# A helix-loop-helix minibinder against a bacterial RES domain

The binder covered a mixed surface on a bacterial RES domain-containing protein: a stretch bearing basic and aromatic side chains, a run of glycines and alanines, a tyrosine-proline patch, and a partly hydrophobic segment beginning near a histidine.

Target sequence: MVVYRIARSKFAKDLSGEGARLAGGRWNHKGTPVIYAAESRSLAALEALVHMSQAEFLIKRKVVTIEIPKSIIPKTIKTSDLPKAWRRYPPFFKLADIGTEWALEKKDLLLRVPSAVIPEEFNILINPLHPDIKLVKISRIEDFVYDNRLQNSMK

Starting binder, 67 residues: MSKKEIISIIQEEIDKLEFIMDIMDSAVFGRLPSPDDPAERAYKSAMNDLVYAVLALEELKKEVENQ

Co-folded model of the target and the binder:
């Protein structure tokens, strides 16, 4: 399978999950490394865009294409398994519990989770702690620039 | 101080700021934005300041390189 990240140039090759380990995220508590990717290039771009500040349009980004063997099947989280308002801000602590538990169990390399931005679409979490992390390959790193009309639509 | 040493110091500061921005990127991935949240405004203001600091340091590094 192929998944995508939008990343800053300096960190485009990073598969450590260190940023998520330090910050925490929707699906991981601080202290647990996780790599966040999207199933499509457009979803990866949108996930970054919804939080972009005006100045960030001045900085080049990379789109990182990540290849994972087809034999590796993700564990999928269904929206029916989540609290009713699971998309809310701030996120339910339970979402980070689910992702952290998955990461520390090291049973599945991949966790397929619904996007809070486009709930009919999925992000792919990659476990840097899983033994099969060595099968995860960055196949391409390309310059990525948002269309100028997207910048002009922001206040 | 040598030209090389000055460039190295500038690059170290750029690296620190970019690392902070990478951490901030991770903190918001998958989060639904909330336009009414003061924390969202503070986040975007801080990110703007970091971007401009990096751009200024990159310009300074370029000027030192061209001496």
């Amino acid at each position: 399978m192929v998944v995508y990240r939008i990343a800053r140039s300096k960190f485009a090759k990073d598969l450590s999950g260190e940023g998520a380990r330090l910050a925490g995220g929707r699906w991981n508590h601080k202290g647990t490394p996780v790599i966040y990717a999207a199933e499509s290039r457009s979803l990866a771009a949108l996930e970054a865009l919804v939080h972009m500040s005006q100045a960030e349009f001045l900085i080049k980004r990379k789109v990182v294409t990540i290849e994972i063997p087809k034999s590796i099947i993700p564990k999928t989280i269904k929206t029916s398994d989540l609290p009713k308002a699971w998309r809310r801000y701030p996120p339910f602590f339970k979402l980070a519990d689910i992702g952290t538990e998955w990461a520390l169990e090291k049973k599945d390399l991949l966790l397929r989770v619904p996007s809070a931005v486009i709930p009919e679409e999925f992000n792919i979490l990659i476990n840097p702690l899983h033994p099969d992390i060595k099968l995860v390959k960055i196949s391409r790193i390309e310059d990525f620039v948002y269309d100028n009309r997207l910048q002009n639509s922001m206040k | 101080m040598s030209k090389k040493e000055i460039i190295s110091i500038i690059q170290e500061e750029i690296d620190k700021l970019e690392f902070i921005m990478d951490i901030m990127d991770s903190a918001v991935f998958g989060r639904l934005p909330s336009p009414d949240d003061p924390a969202e405004r503070a986040y975007k203001s801080a990110m703007n300041d970091l971007v401009y600091a990096v751009l200024a340091l990159e310009e300074l590094k370029k000027e030192v390189e061209n001496q």

The binder's first helix lay along target R8, K10, F11 and G19 to A23. Its loop reached target R26, Y36, H51 and Y89, and its second helix followed target H51 to I59.

All structures and outcomes were computed rather than measured, with each replacement judged from a prediction of the complex. Every mutant was made from the running best and compared with it, and its replacements were carried forward only where stated.

## 1. Both helices

The first mutant combined D22->H, D25->Y and N48->T. D22 had rested on target F11, D25 had formed a salt bridge with target R8, and N48 had hydrogen-bonded to target S53 and the A55 backbone. The combination was predicted to be tolerated. H22 kept F11, Y25 met target A48, and T48 retained the S53 bond. Binder E18 took over the pairing with R8, perhaps compensating for the lost aspartate.

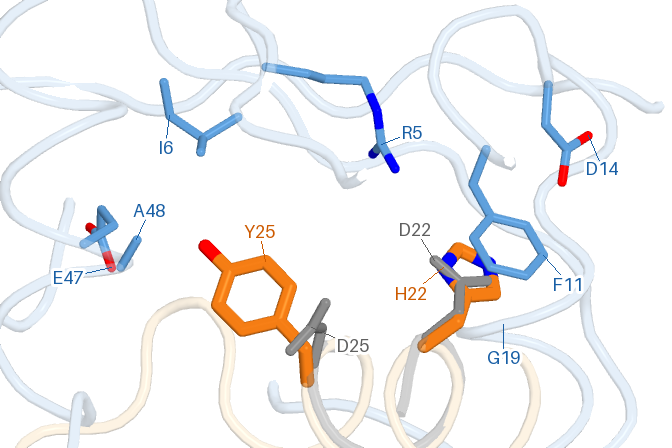
D25->Y and D22->H, with old side chains gray, new ones orange, and target residues including F11, D14 and A48 blue. In every panel, a dashed line is a polar contact in that particular model; the description keeps to bonds found in a majority of the models.

## 2. Late in the first helix

S26->N replaced a serine that touched target G19 and hydrogen-bonded to the A20 backbone. This was predicted to be tolerated. The asparagine lay against both residues without the bond, suggesting that the bond was dispensable.

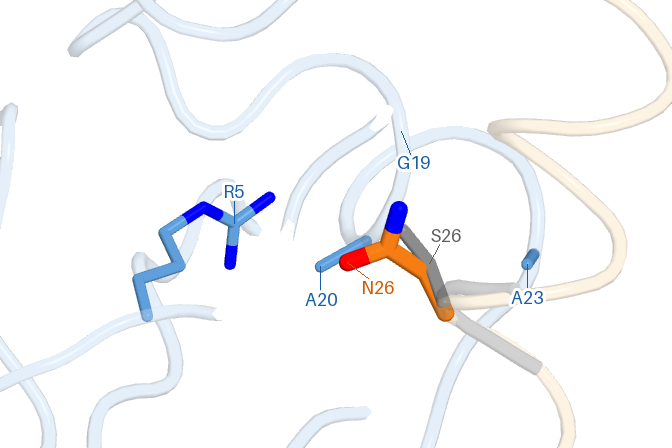
S26->N beside target G19, A20 and A23.

## 3. One position in each helix

M21->W came with N48->H. M21 had leaned on target R8, while N48 had engaged target S53 and A55. The pair was predicted to be damaging. No reliable pose emerged, so crowding by either ring remained only a conjecture.

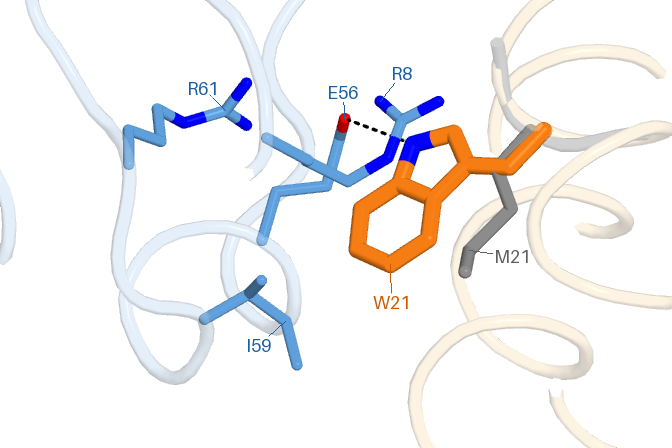
M21->W near target R8, E56, I59 and R61.

## 4. Three polar positions

D25->Y, S26->Y and N48->R altered the partners of target R8, G19/A20 and S53/A55, respectively. Together they were predicted to be damaging, and the binder could not be placed with confidence. Because Y25 had been accepted in mutant 1, suspicion fell more on the bulk of Y26 or R48.

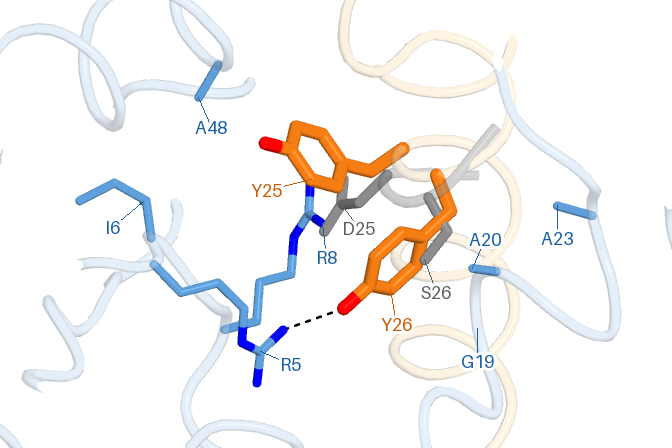
S26->Y and D25->Y among target R8, G19, A20 and A23.

## 5. First helix and loop

D22->E accompanied G30->Q. D22 had sat on target F11 near the like-charged D14, and the G30 backbone had bonded to target R26 and E47. The mutant was predicted to be tolerated. E22 kept F11, while Q30 touched target G25 and made a backbone bond to Y89. The loop apparently traded old contacts for new ones around that tyrosine.

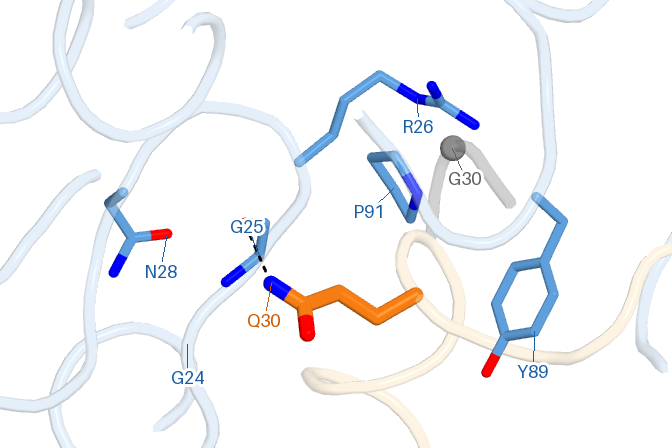
G30->Q near target G25, R26 and Y89, with the old binder laid onto the new pose.

## 6. The loop arginine

R31->I replaced an arginine that lay against target H51 and Y89 and bonded to H51 through its backbone. The replacement was predicted to be advantageous, and the mutant became the running best. Isoleucine kept the backbone bond and nestled against target Y89 and P91. A compact hydrocarbon probably suited these rings better than a long, charged chain that is costly to remove from water.

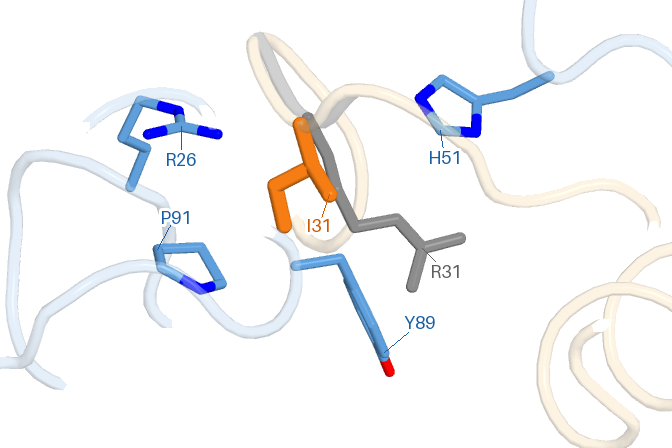
R31->I among target R26, H51, Y89 and P91.

## 7. Adjacent loop residues

I31->L and L32->Y changed the residues touching target Y89/P91 and A116, respectively. Both together were predicted to be tolerated. L31 reproduced the isoleucine's contacts, as befitted an isomer, while Y32 lay against target R87 instead of A116.

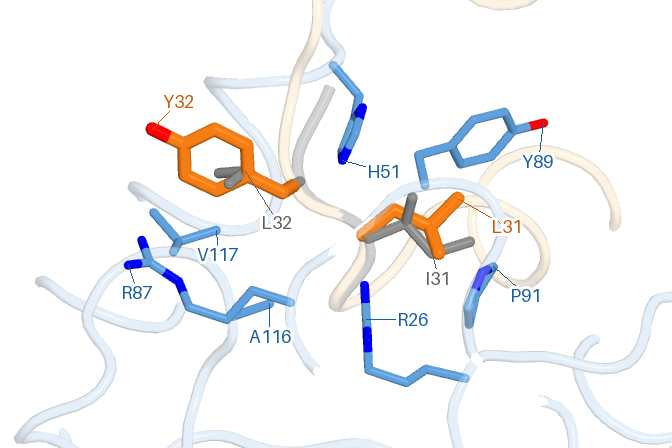
I31->L and L32->Y near target R87, Y89, P91 and A116.

## 8. Loop entrance and second helix

This mutant carried V28->G, F29->E and N48->D. V28 had contacted target H51, F29 had touched target Y36, E47 and N123, and N48 had bonded to target S53 and A55. The set was predicted to be tolerated, although E29 lost the ring's contacts and approached the like-charged E47. G28 preserved a backbone bond to H51, and D48 added one to the target Q54 backbone. The phenylalanine thus seemed nonessential.

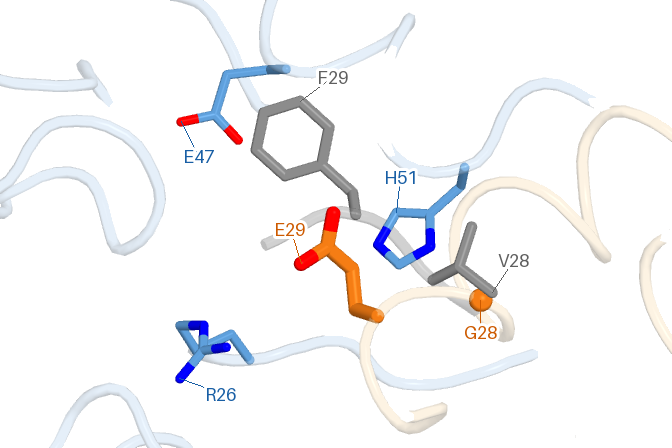
F29->E and V28->G near target R26, E47 and H51, with the old binder superimposed on the new pose.

## 9. Along the second helix

K44->R was paired with V51->R. K44 had rested on target H51 and S53, and V51 on target A55, E56 and I59. These replacements were predicted to be tolerated. R44 bonded to the target V50 backbone. R51 kept the valine's partners and formed a salt bridge with E56, a gain possibly offset by repulsion from target R8 and the binder's lost contact with target L58.

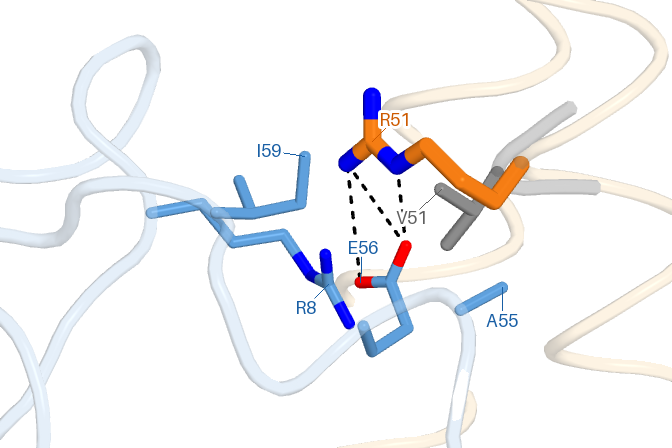
V51->R among target R8, A55, E56 and I59.

## 10. Two acidic residues

E18->D and D22->N affected neighbors of target K10 and F11, respectively. The pair was predicted to be advantageous and entered the running best. D18 formed a salt bridge with K10, while N22 kept F11 without placing a negative charge beside target D14. Either could have helped, though removing that charge had brought no clear gain in mutant 1.

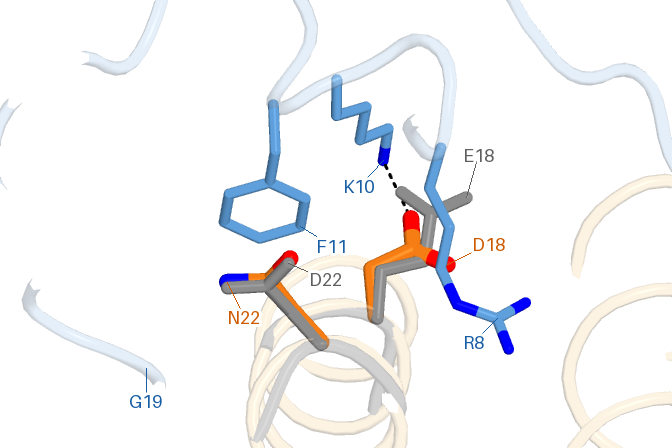
D22->N and E18->D beside target R8, K10 and F11.

## 11. Positions 26 and 31

S26->G and I31->M replaced side chains lying on target G19 and Y89/P91, respectively. The prediction was that they were damaging. G26 only grazed the target, whereas M31 kept its partners and added target G25 and R26. Glycine may have loosened the helix, or methionine's flexibility may have outweighed its extra reach.

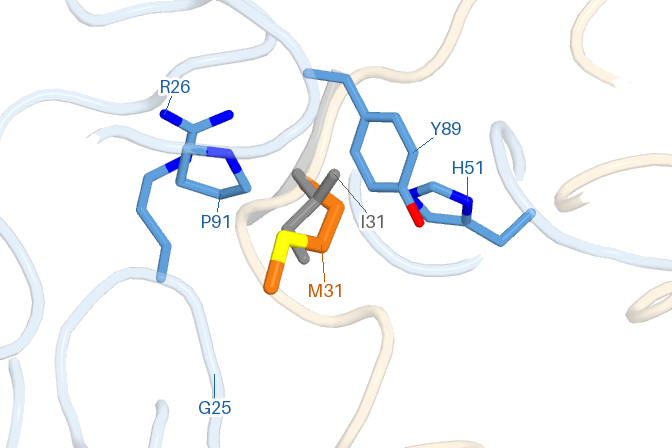
I31->M among target G25, R26, Y89 and P91.

## 12. Positions 18 and 31

D18->N was combined with I31->H. D18 had paired with target K10, and I31 had touched target Y89 and P91 and bonded to H51. This mutant was predicted to be damaging. N18 lost the salt bridge, and the more polar H31 stayed on the rings but lost the backbone bond. Either loss could have been responsible.

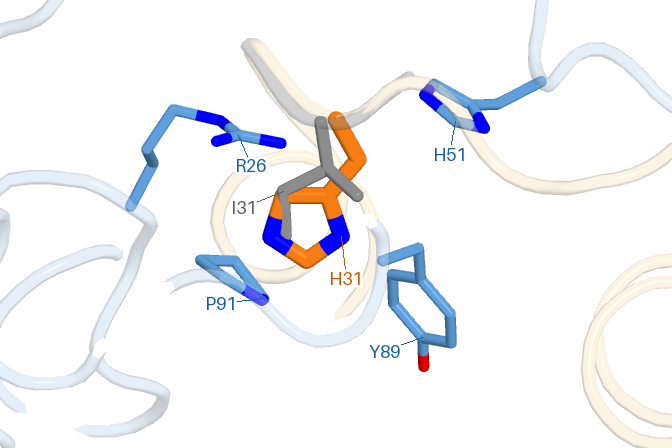
I31->H near target H51, Y89 and P91.

## 13. Both helices and the loop

I23->V, F29->A and E40->P came together. I23 had touched target L22 and A23, F29 had contacted target Y36, E47 and N123, and E40 had hydrogen-bonded to target H51. The trio was predicted to be advantageous, giving a new running best. V23 kept L22, A29 kept Y36 and formed a backbone-to-backbone bond with target R26, and P40 met target Y89. Binder I31 and S34 also gained contacts, suggesting that the loop seated better, although no single replacement could be credited.

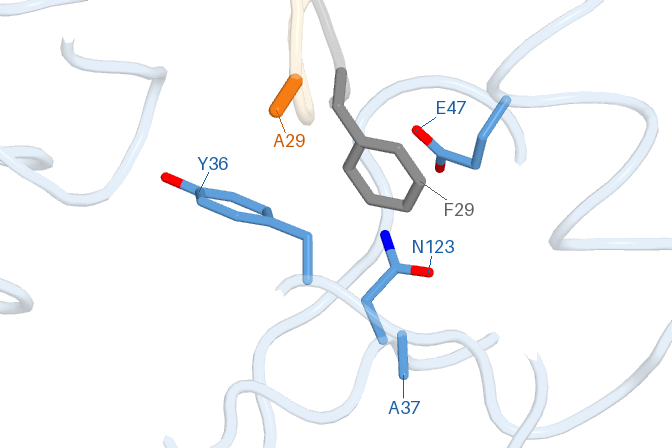
F29->A near target Y36, E47 and N123.

## 14. The neighbor of target F11

N22->K replaced an asparagine resting on target F11. It was predicted to be severely damaging. Lysine kept F11 and even formed a salt bridge with target D14, so its own contacts did not explain the result. Farther away, binder S34 and P40 left target Y89, and I31 left target R26, hinting at a less favorable pose.

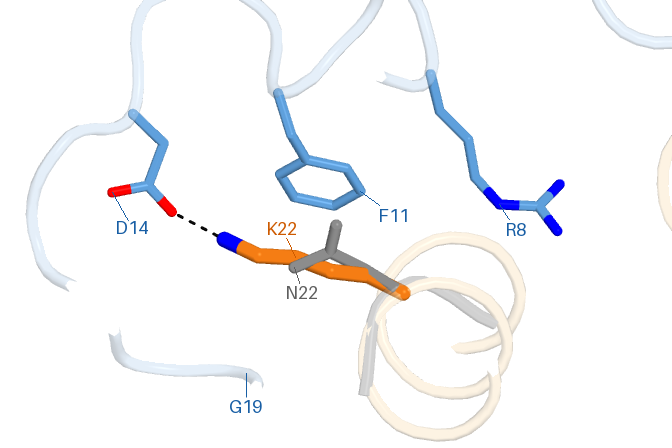
N22->K near target R8, F11 and D14.

## 15. Loop and second helix

S34->M and Y52->F altered residues touching target Y89 and A55/L58, respectively. The two were predicted to be strongly damaging. F52 retained the tyrosine's partners, but M34 scarcely reached Y89, and binder A29 lost target R26 and Y36. Disturbance of the loop was a plausible cause, though the missing tyrosine hydroxyl could not be excluded.

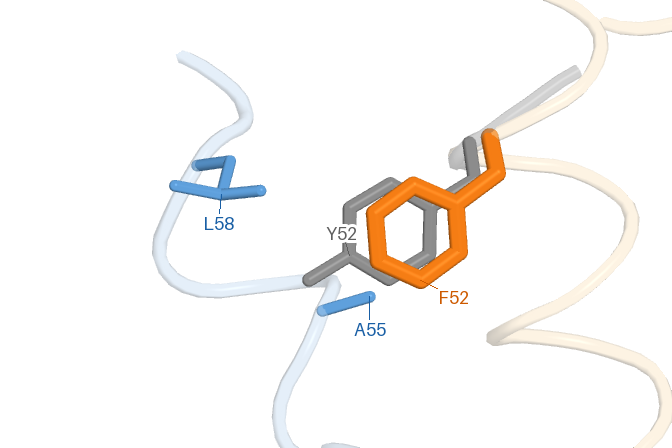
Y52->F beside target A55 and L58.

## 16. A serine and a tyrosine

S26->A accompanied Y43->R. S26 had contacted target G19 and bonded to the A20 backbone, while Y43 had only brushed target H51. The combination was predicted to be advantageous and was carried into the running best. A26 stayed on G19, and R43 hydrogen-bonded to the H51 backbone. That new bond, alanine's preference for helices, or both may have contributed.

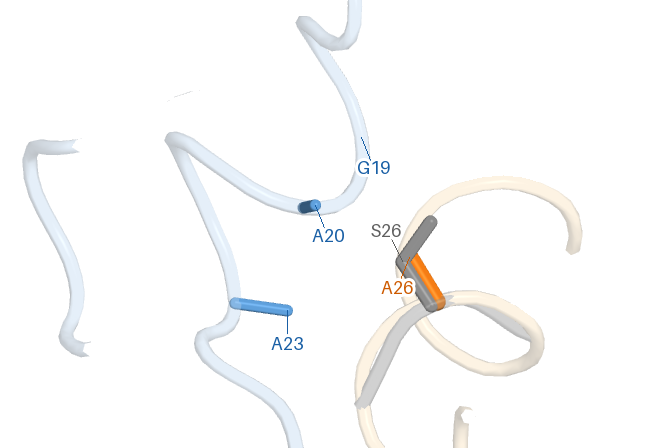
S26->A beside target G19, A20 and A23.

## 17. Three second-helix residues

P40->E, R43->Y and N48->D changed the partners of target Y89, H51 and S53/A55, respectively. Jointly they were predicted to be damaging. E40 regained its H51 bond, but Y43 made almost no contact, and binder A29 and I31 lost target R26. D48 bonded as in the tolerated mutant 8, so the two reversions were the likelier cause.

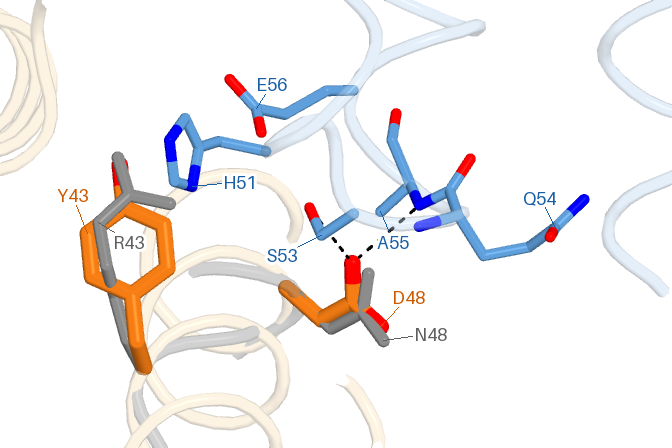
N48->D and R43->Y along target H51, S53, Q54 and A55.

## 18. Around the loop

A27->H, I31->V and L32->F were introduced together. A27 had skimmed target A23 to G25, I31 had contacted target R26, H51, Y89 and P91, and L32 had lain on target R87, A116 and V117. The mutant was predicted to be severely damaging. All three new residues made only glancing contact, and the backbone bond from position 31 to H51 vanished. The loop had apparently been unseated, with no one replacement clearly to blame.

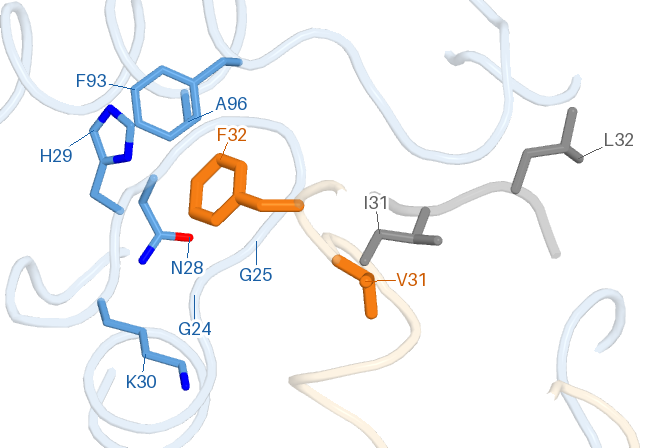
I31->V and L32->F near target G24, G25, N28 and F93, with the old binder laid onto the new pose.

## What the predictions favored

Mutant 16 was the best overall, with a confidently modelled interface predicted to be far better than the starting one. It carried E18->D, D22->N, I23->V, S26->A, F29->A, R31->I, E40->P and Y43->R.

Final binder: MSKKEIISIIQEEIDKLDFIMNVMDAAVAGILPSPDDPAPRARKSAMNDLVYAVLALEELKKEVENQ

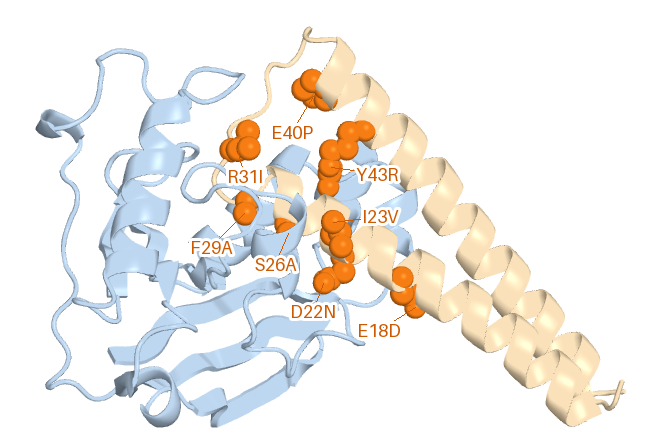
The final complex, with the target pale blue, the binder pale orange, and side chains differing from the start as orange spheres.

The predictions favored a closely seated loop, with isoleucine or leucine at binder position 31 against target Y89 and P91, L32 reaching target A116 and V117, and backbone bonds to target R26 and H51. Only R31->I showed a gain on its own. Alanine sufficed at binder position 29, and proline at 40 and arginine at 43 belonged to favored combinations.

On the first helix, the favored pattern placed acidic residues near target K10 and R8, asparagine against F11, and alanine against G19. On the second, it kept a small hydrogen-bonding residue at binder position 48 and hydrophobic surface toward target A55, L58 and I59.

The clearest thing to avoid was lysine at binder position 22. Glycine or tyrosine at 26, methionine, histidine or valine at 31, methionine at 34, and histidine or arginine at 48 were suspect, but appeared only in damaging combinations. A new salt bridge was no guarantee of a better prediction, particularly when the loop lost contacts.